# Reading a minibinder's interface with a phosphatase

The surface covered by this binder is a patch of short helices and loops on a phosphatase. It mixes nonpolar side chains, including proline, leucine and phenylalanine, with several amides and an aspartate. The 66-residue minibinder meets it mainly with its second and third helices.

Target sequence: MQAKGILFDLDGTLVNSLPAVERCWLVFADRHKLNHSYVLKTIHGRKAMDNIKLFLPNKPESFIEQEHRWVEQLEAEDIKDIDEISGASHFLRQLSSLNIPWGIVTSGTKKVANSRFSILNVAKPKVFITGEMVINTKPAPDGYLQGANLLGLPTNECIVFEDSKAGIESAFNAQCQIISVNCPNSLDDNCMLNIDSFDELVIKKLNENDFEILKSNI

Starting binder sequence: MKKEKAERIYEKLAKVFPKAKKQIKYLVKQLEKTGQVKGFLRNLKLFSKNNGVDYEEVKKKIEEDL

All structures and binding effects described here are computed, and only experiments could confirm them. Each step makes one mutation in the parent, meaning the best design so far, and is compared with that parent.

## 1. Gln36 to Ala

Binder Gln36 sits in a loop and only grazes target Ile135 and Asn136. What happens when it is trimmed to alanine?

Result: The modelled interface deteriorates, and the mutation is dropped. Ala36 keeps no consistent contact with the target. The glutamine's light touch may be useful, though so little contact is a thin explanation.

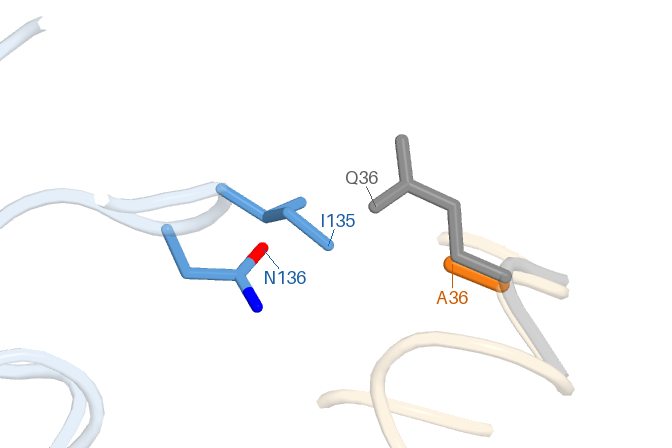
Binder Gln36 to Ala beside target Ile135 and Asn136, with the old side chain gray, the new one orange and target residues blue. Dashes in these pictures mark polar contacts in a single prediction; the description keeps to bonds found in a majority of the models.

## 2. Lys49 to Leu

Lys49, on the binder's third helix, hydrogen-bonds to target Asn149. How does leucine fare in its place?

Result: The parent stays, because the modelled interface deteriorates. Leu49 makes no lasting target contact, and the bond from binder Arg42 to target Gln146 also disappears. Leucine has no side-chain donor for the Asn149 amide, which probably accounts for some of the loss.

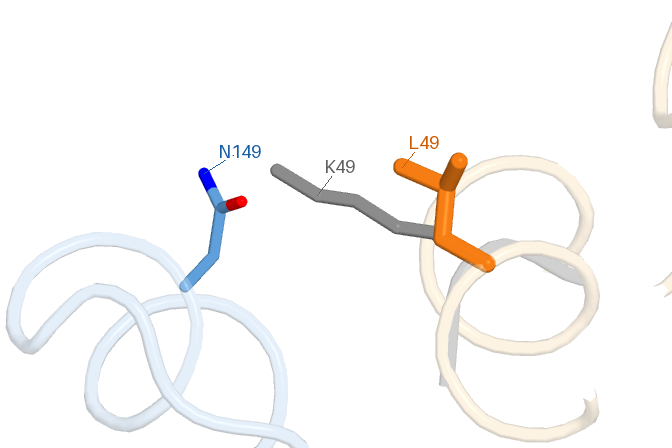
Binder Lys49 to Leu, shown with target Asn149.

## 3. Asn43 to Asp

Asn43, also on the third helix, hydrogen-bonds to target Asp142 and rests against Leu145. What follows from swapping its amide for a carboxylate of similar size?

Result: The modelled interface deteriorates sharply, and Asn43 is retained. The variant cannot be placed reliably on the target, so its contacts are unknown. A likely cause is that aspartate removes a hydrogen-bond donor and brings a negative charge toward Asp142.

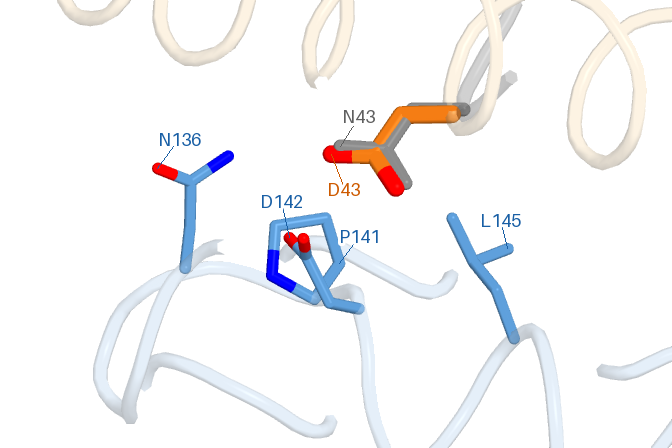
Binder Asn43 to Asp, with target Asn136, Pro141, Asp142 and Leu145.

## 4. Leu46 to Ile

From the third helix, binder Leu46 lies against target Leu145, Gln146 and Asn149. How does its isomer, isoleucine, compare?

Result: With isoleucine the modelled interface deteriorates, so leucine stays. Of the three partners, Ile46 touches only Leu145. Binder Gln36 gains a hydrogen bond to target Asn136, but the bonds from Arg42 to target Gln146 and from Lys49 to target Asn149 are lost. Branching nearer the backbone seems to fit this spot less well.

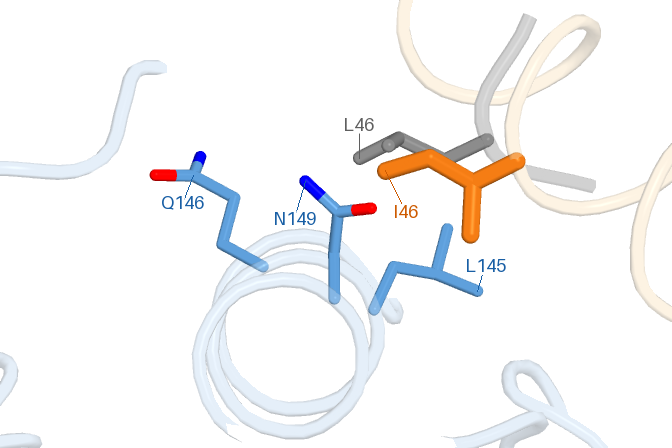
Binder Leu46 to Ile, facing target Leu145, Gln146 and Asn149.

## 5. Phe47 to Leu

Binder Phe47, the next residue along, packs against target Gln175. What does the smaller leucine do here?

Result: The modelled interface deteriorates, leaving the parent in place. Leu47 still meets Gln175, so the contacts alone do not explain the change. Leucine may give up some of the ring's reach without offering anything in return.

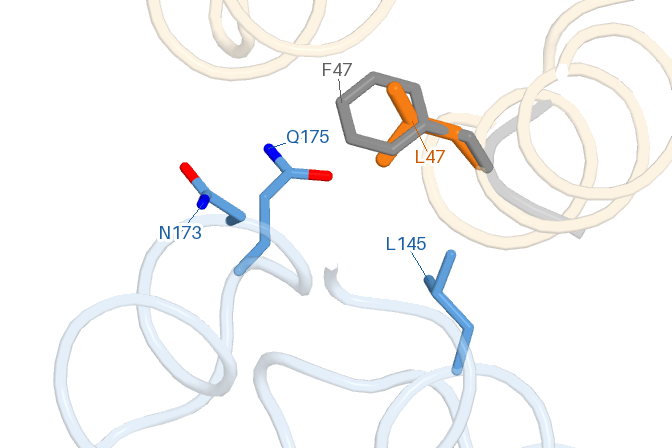
Binder Phe47 to Leu, near target Leu145, Asn173 and Gln175.

## 6. Tyr26 to Leu

On the binder's second helix, Tyr26 lies against target Pro139, Ala140, Pro141 and Asn173, and hydrogen-bonds to the Ala140 backbone. What is the effect of leucine?

Result: A large deterioration of the modelled interface rules the mutation out. No dependable bound arrangement emerges. Leucine is nonpolar, but it lacks both the flat ring that suits proline surfaces and the hydroxyl, and either loss could matter.

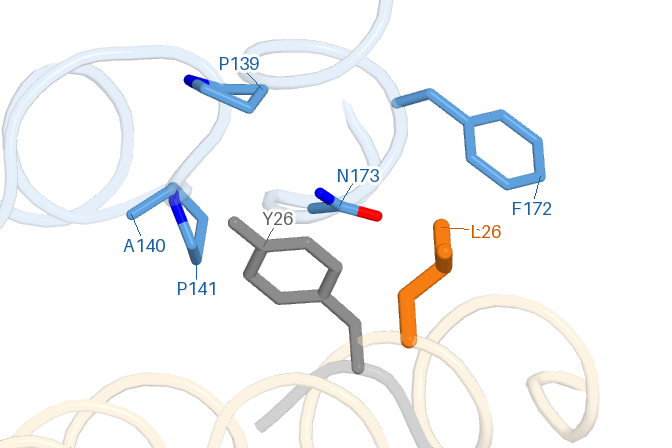
Binder Tyr26 to Leu, with target Pro139, Ala140, Pro141, Phe172 and Asn173.

## 7. Arg42 to Glu

Binder Arg42, on the third helix, both packs against target Gln146 and hydrogen-bonds to it. What happens when glutamate reverses its charge?

Result: The modelled interface improves, and the Glu42 design becomes the parent. Glu42 leaves Gln146 and merely brushes target Ile135, so direct contacts do not account for the gain. One possibility is that a negative charge sits more comfortably than arginine among the binder's many lysines.

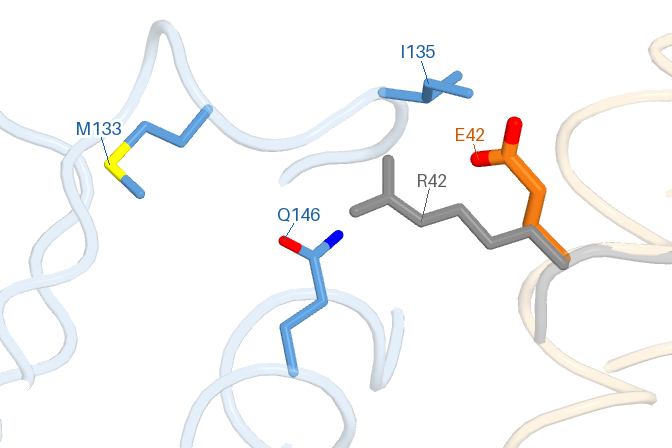
Binder Arg42 to Glu, with target Met133, Ile135 and Gln146.

## 8. Tyr26 to Asp

In the new parent, binder Tyr26 still covers target Pro139 to Pro141 and Asn173, with its bond to the Ala140 backbone. How does a short, charged aspartate perform there?

Result: Here the modelled interface deteriorates severely, and tyrosine stays. The variant's position on the target is uncertain. Since a nonpolar and a charged replacement both fare badly, the site appears to need tyrosine's size, ring or hydroxyl, though these steps cannot say which.

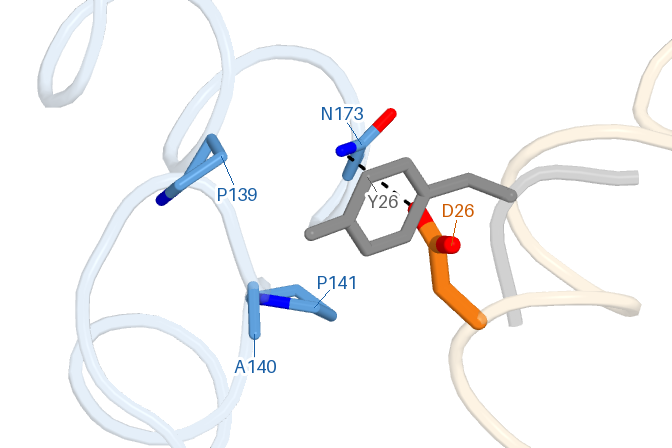
Binder Tyr26 to Asp, against target Pro139, Ala140, Pro141 and Asn173.

## 9. Asn43 to Asp, alongside Glu42

Binder Asn43 still bonds to target Asp142 and touches Leu145, but its neighbour is now glutamate. What does aspartate do in this setting?

Result: Once again the modelled interface deteriorates greatly, and the mutation is discarded. This time the contacts can be read: Asp43 keeps its touch on Leu145 but lies close to Asp142 without the hydrogen bond. That supports the inference that like charges repel here.

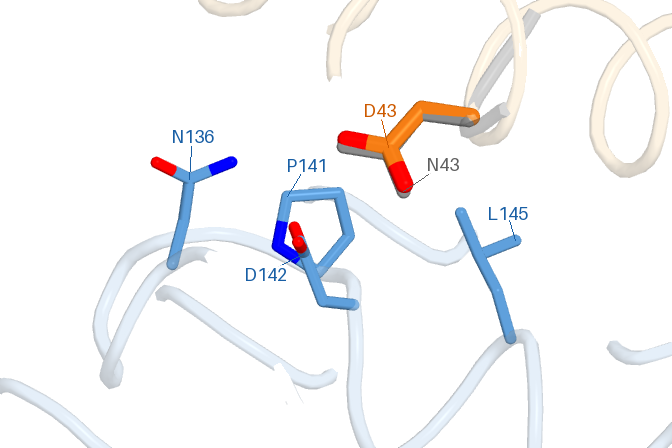
Binder Asn43 to Asp in the Glu42 parent, with target Asn136, Pro141, Asp142 and Leu145.

## 10. Gln30 to Lys

Gln30, on the binder's second helix, rests on target Asn136. What comes of replacing it with a positively charged lysine?

Result: Gln30 is kept, as the modelled interface deteriorates. Lys30 touches the same Asn136, so the contacts offer no clear reason. Extra positive charge on an already lysine-rich helix may be unhelpful.

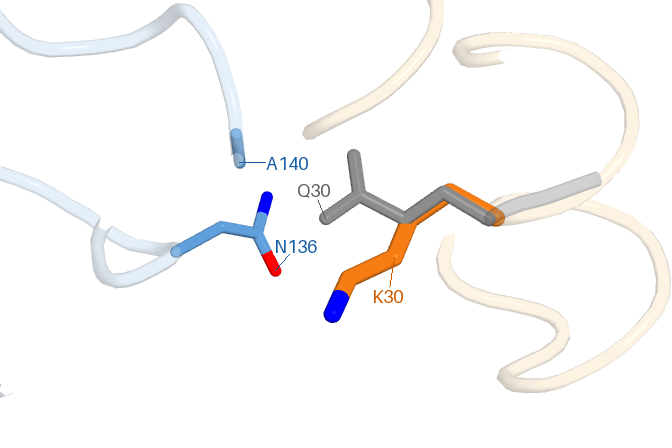
Binder Gln30 to Lys, beside target Asn136 and Ala140.

## 11. Leu27 to Val

Binder Leu27, on the second helix, packs against target Pro141. How does valine, one carbon smaller, compare?

Result: The modelled interface deteriorates, and the parent is unchanged. Val27 still reaches Pro141, so no lost partner explains the result. Valine may cover the proline less snugly, and it generally favors helices less than leucine does.

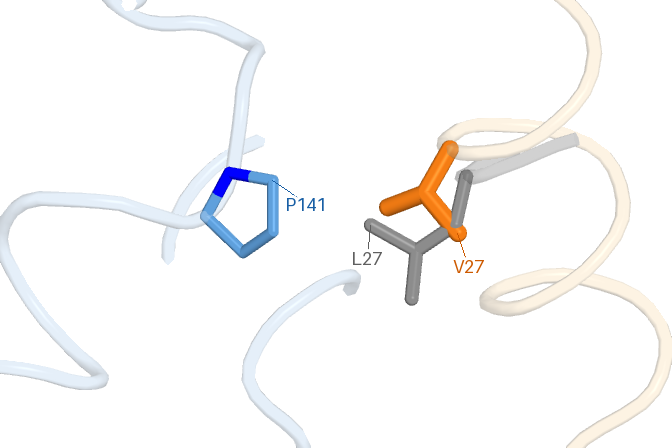
Binder Leu27 to Val, next to target Pro141.

## 12. Leu46 to Gln

Binder Leu46 spans target Leu145, Gln146 and Asn149, two of which carry amides. What happens if it becomes an amide too?

Result: The modelled interface deteriorates heavily, so Leu46 remains. Gln46 touches only Leu145 and forms no hydrogen bond with the target. Isoleucine loses the same two partners at a smaller cost, which suggests that both leucine's shape and its nonpolar character count.

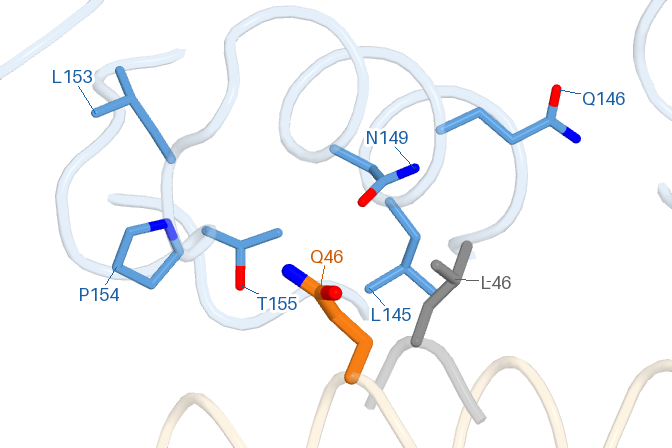
Binder Leu46 to Gln, with target Leu145, Gln146, Asn149 and Leu153 to Thr155.

## 13. Phe47 to Met

The parent's Phe47 packs against target Gln175. What does an unbranched, flexible methionine do in its place?

Result: This mutation improves the modelled interface and joins Glu42 in the new parent. Met47 keeps Gln175 and also reaches target Leu145. A long, pliable chain can plausibly bridge the two in a way that neither the rigid ring nor the shorter leucine does.

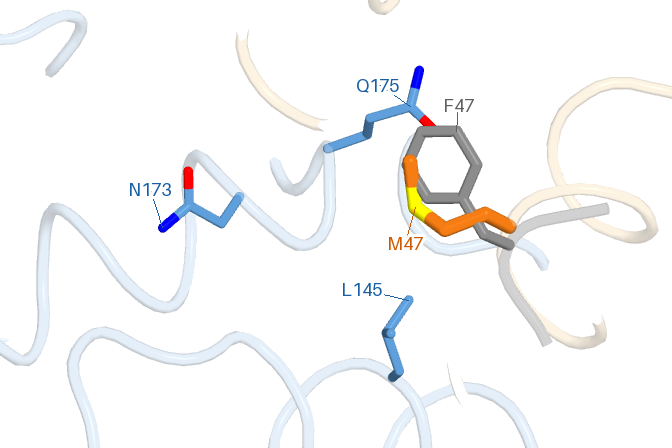
Binder Phe47 to Met, near target Leu145, Asn173 and Gln175.

## 14. Lys19 to His

Lys19 lies in a binder loop and makes only glancing contact with target Gln175. What is the effect of histidine?

Result: The modelled interface is essentially unchanged, and the parent keeps Lys19. His19 skims Gln175 just as lightly, so this position probably contributes little with either side chain.

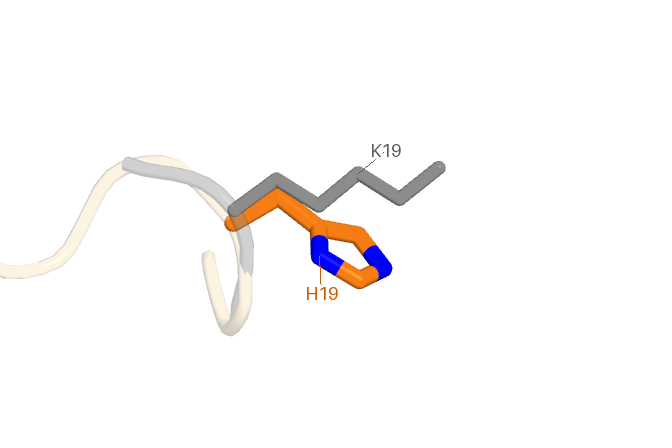
Binder Lys19 to His, with no target residue near enough to be drawn.

## 15. Gln23 to Met

Gln23, on the binder's second helix, hydrogen-bonds to the backbone of target Phe172 and packs against Phe172, Asn173 and Gln175. How does methionine, similar in length but nonpolar, fare?

Result: The modelled interface deteriorates drastically, and Gln23 stays. The variant has no trustworthy placement on the target. Methionine cannot reproduce the amide's bond to the backbone, which may be what helps fix this helix in position.

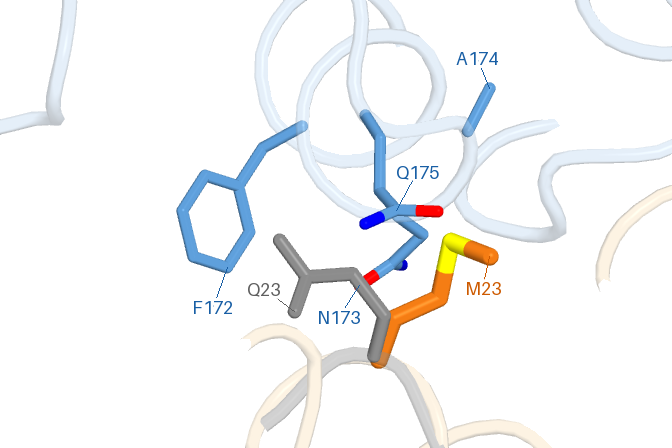
Binder Gln23 to Met, overlaid on the parent's pose, with target Phe172, Asn173, Ala174 and Gln175.

## The resulting design

The best design carries two mutations, Arg42 to Glu and Phe47 to Met. Its interface is modelled with confidence and improves on that of the starting binder.

Final binder sequence: MKKEKAERIYEKLAKVFPKAKKQIKYLVKQLEKTGQVKGFLENLKLMSKNNGVDYEEVKKKIEEDL

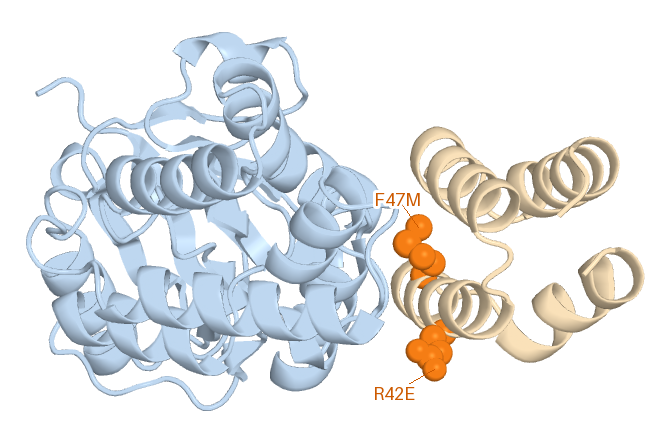
The whole final complex, with the target pale blue, the binder pale orange and the side chains that differ from the start as orange spheres.

## What this target wants from a binder

On the binder's second helix, the predictions favor tyrosine at 26 and leucine at 27 over the target's Pro139 to Pro141 stretch, and a glutamine at 23 that bonds to the target's Phe172 backbone.

On the third helix, they favor a neutral donor, Asn43, opposite target Asp142. Leu46 and the flexible Met47 supply nonpolar packing around target Leu145, while Lys49 bonds to target Asn149. Binder Lys22, Asn50 and Asn51 also meet the target, at Phe172, Thr155 and Gln175 respectively, but no step tests them. At the binder's periphery, glutamate is preferred to arginine at 42, and the glutamines at 30 and 36 fare better than their replacements.

The largest predicted losses show what to avoid: a negative charge at binder position 43, a polar side chain at 46, and removal of the tyrosine at 26 or the amide at 23. Even conservative swaps that shorten or reshape a packing side chain, such as Val27, Ile46 and Leu47, carry a predicted cost.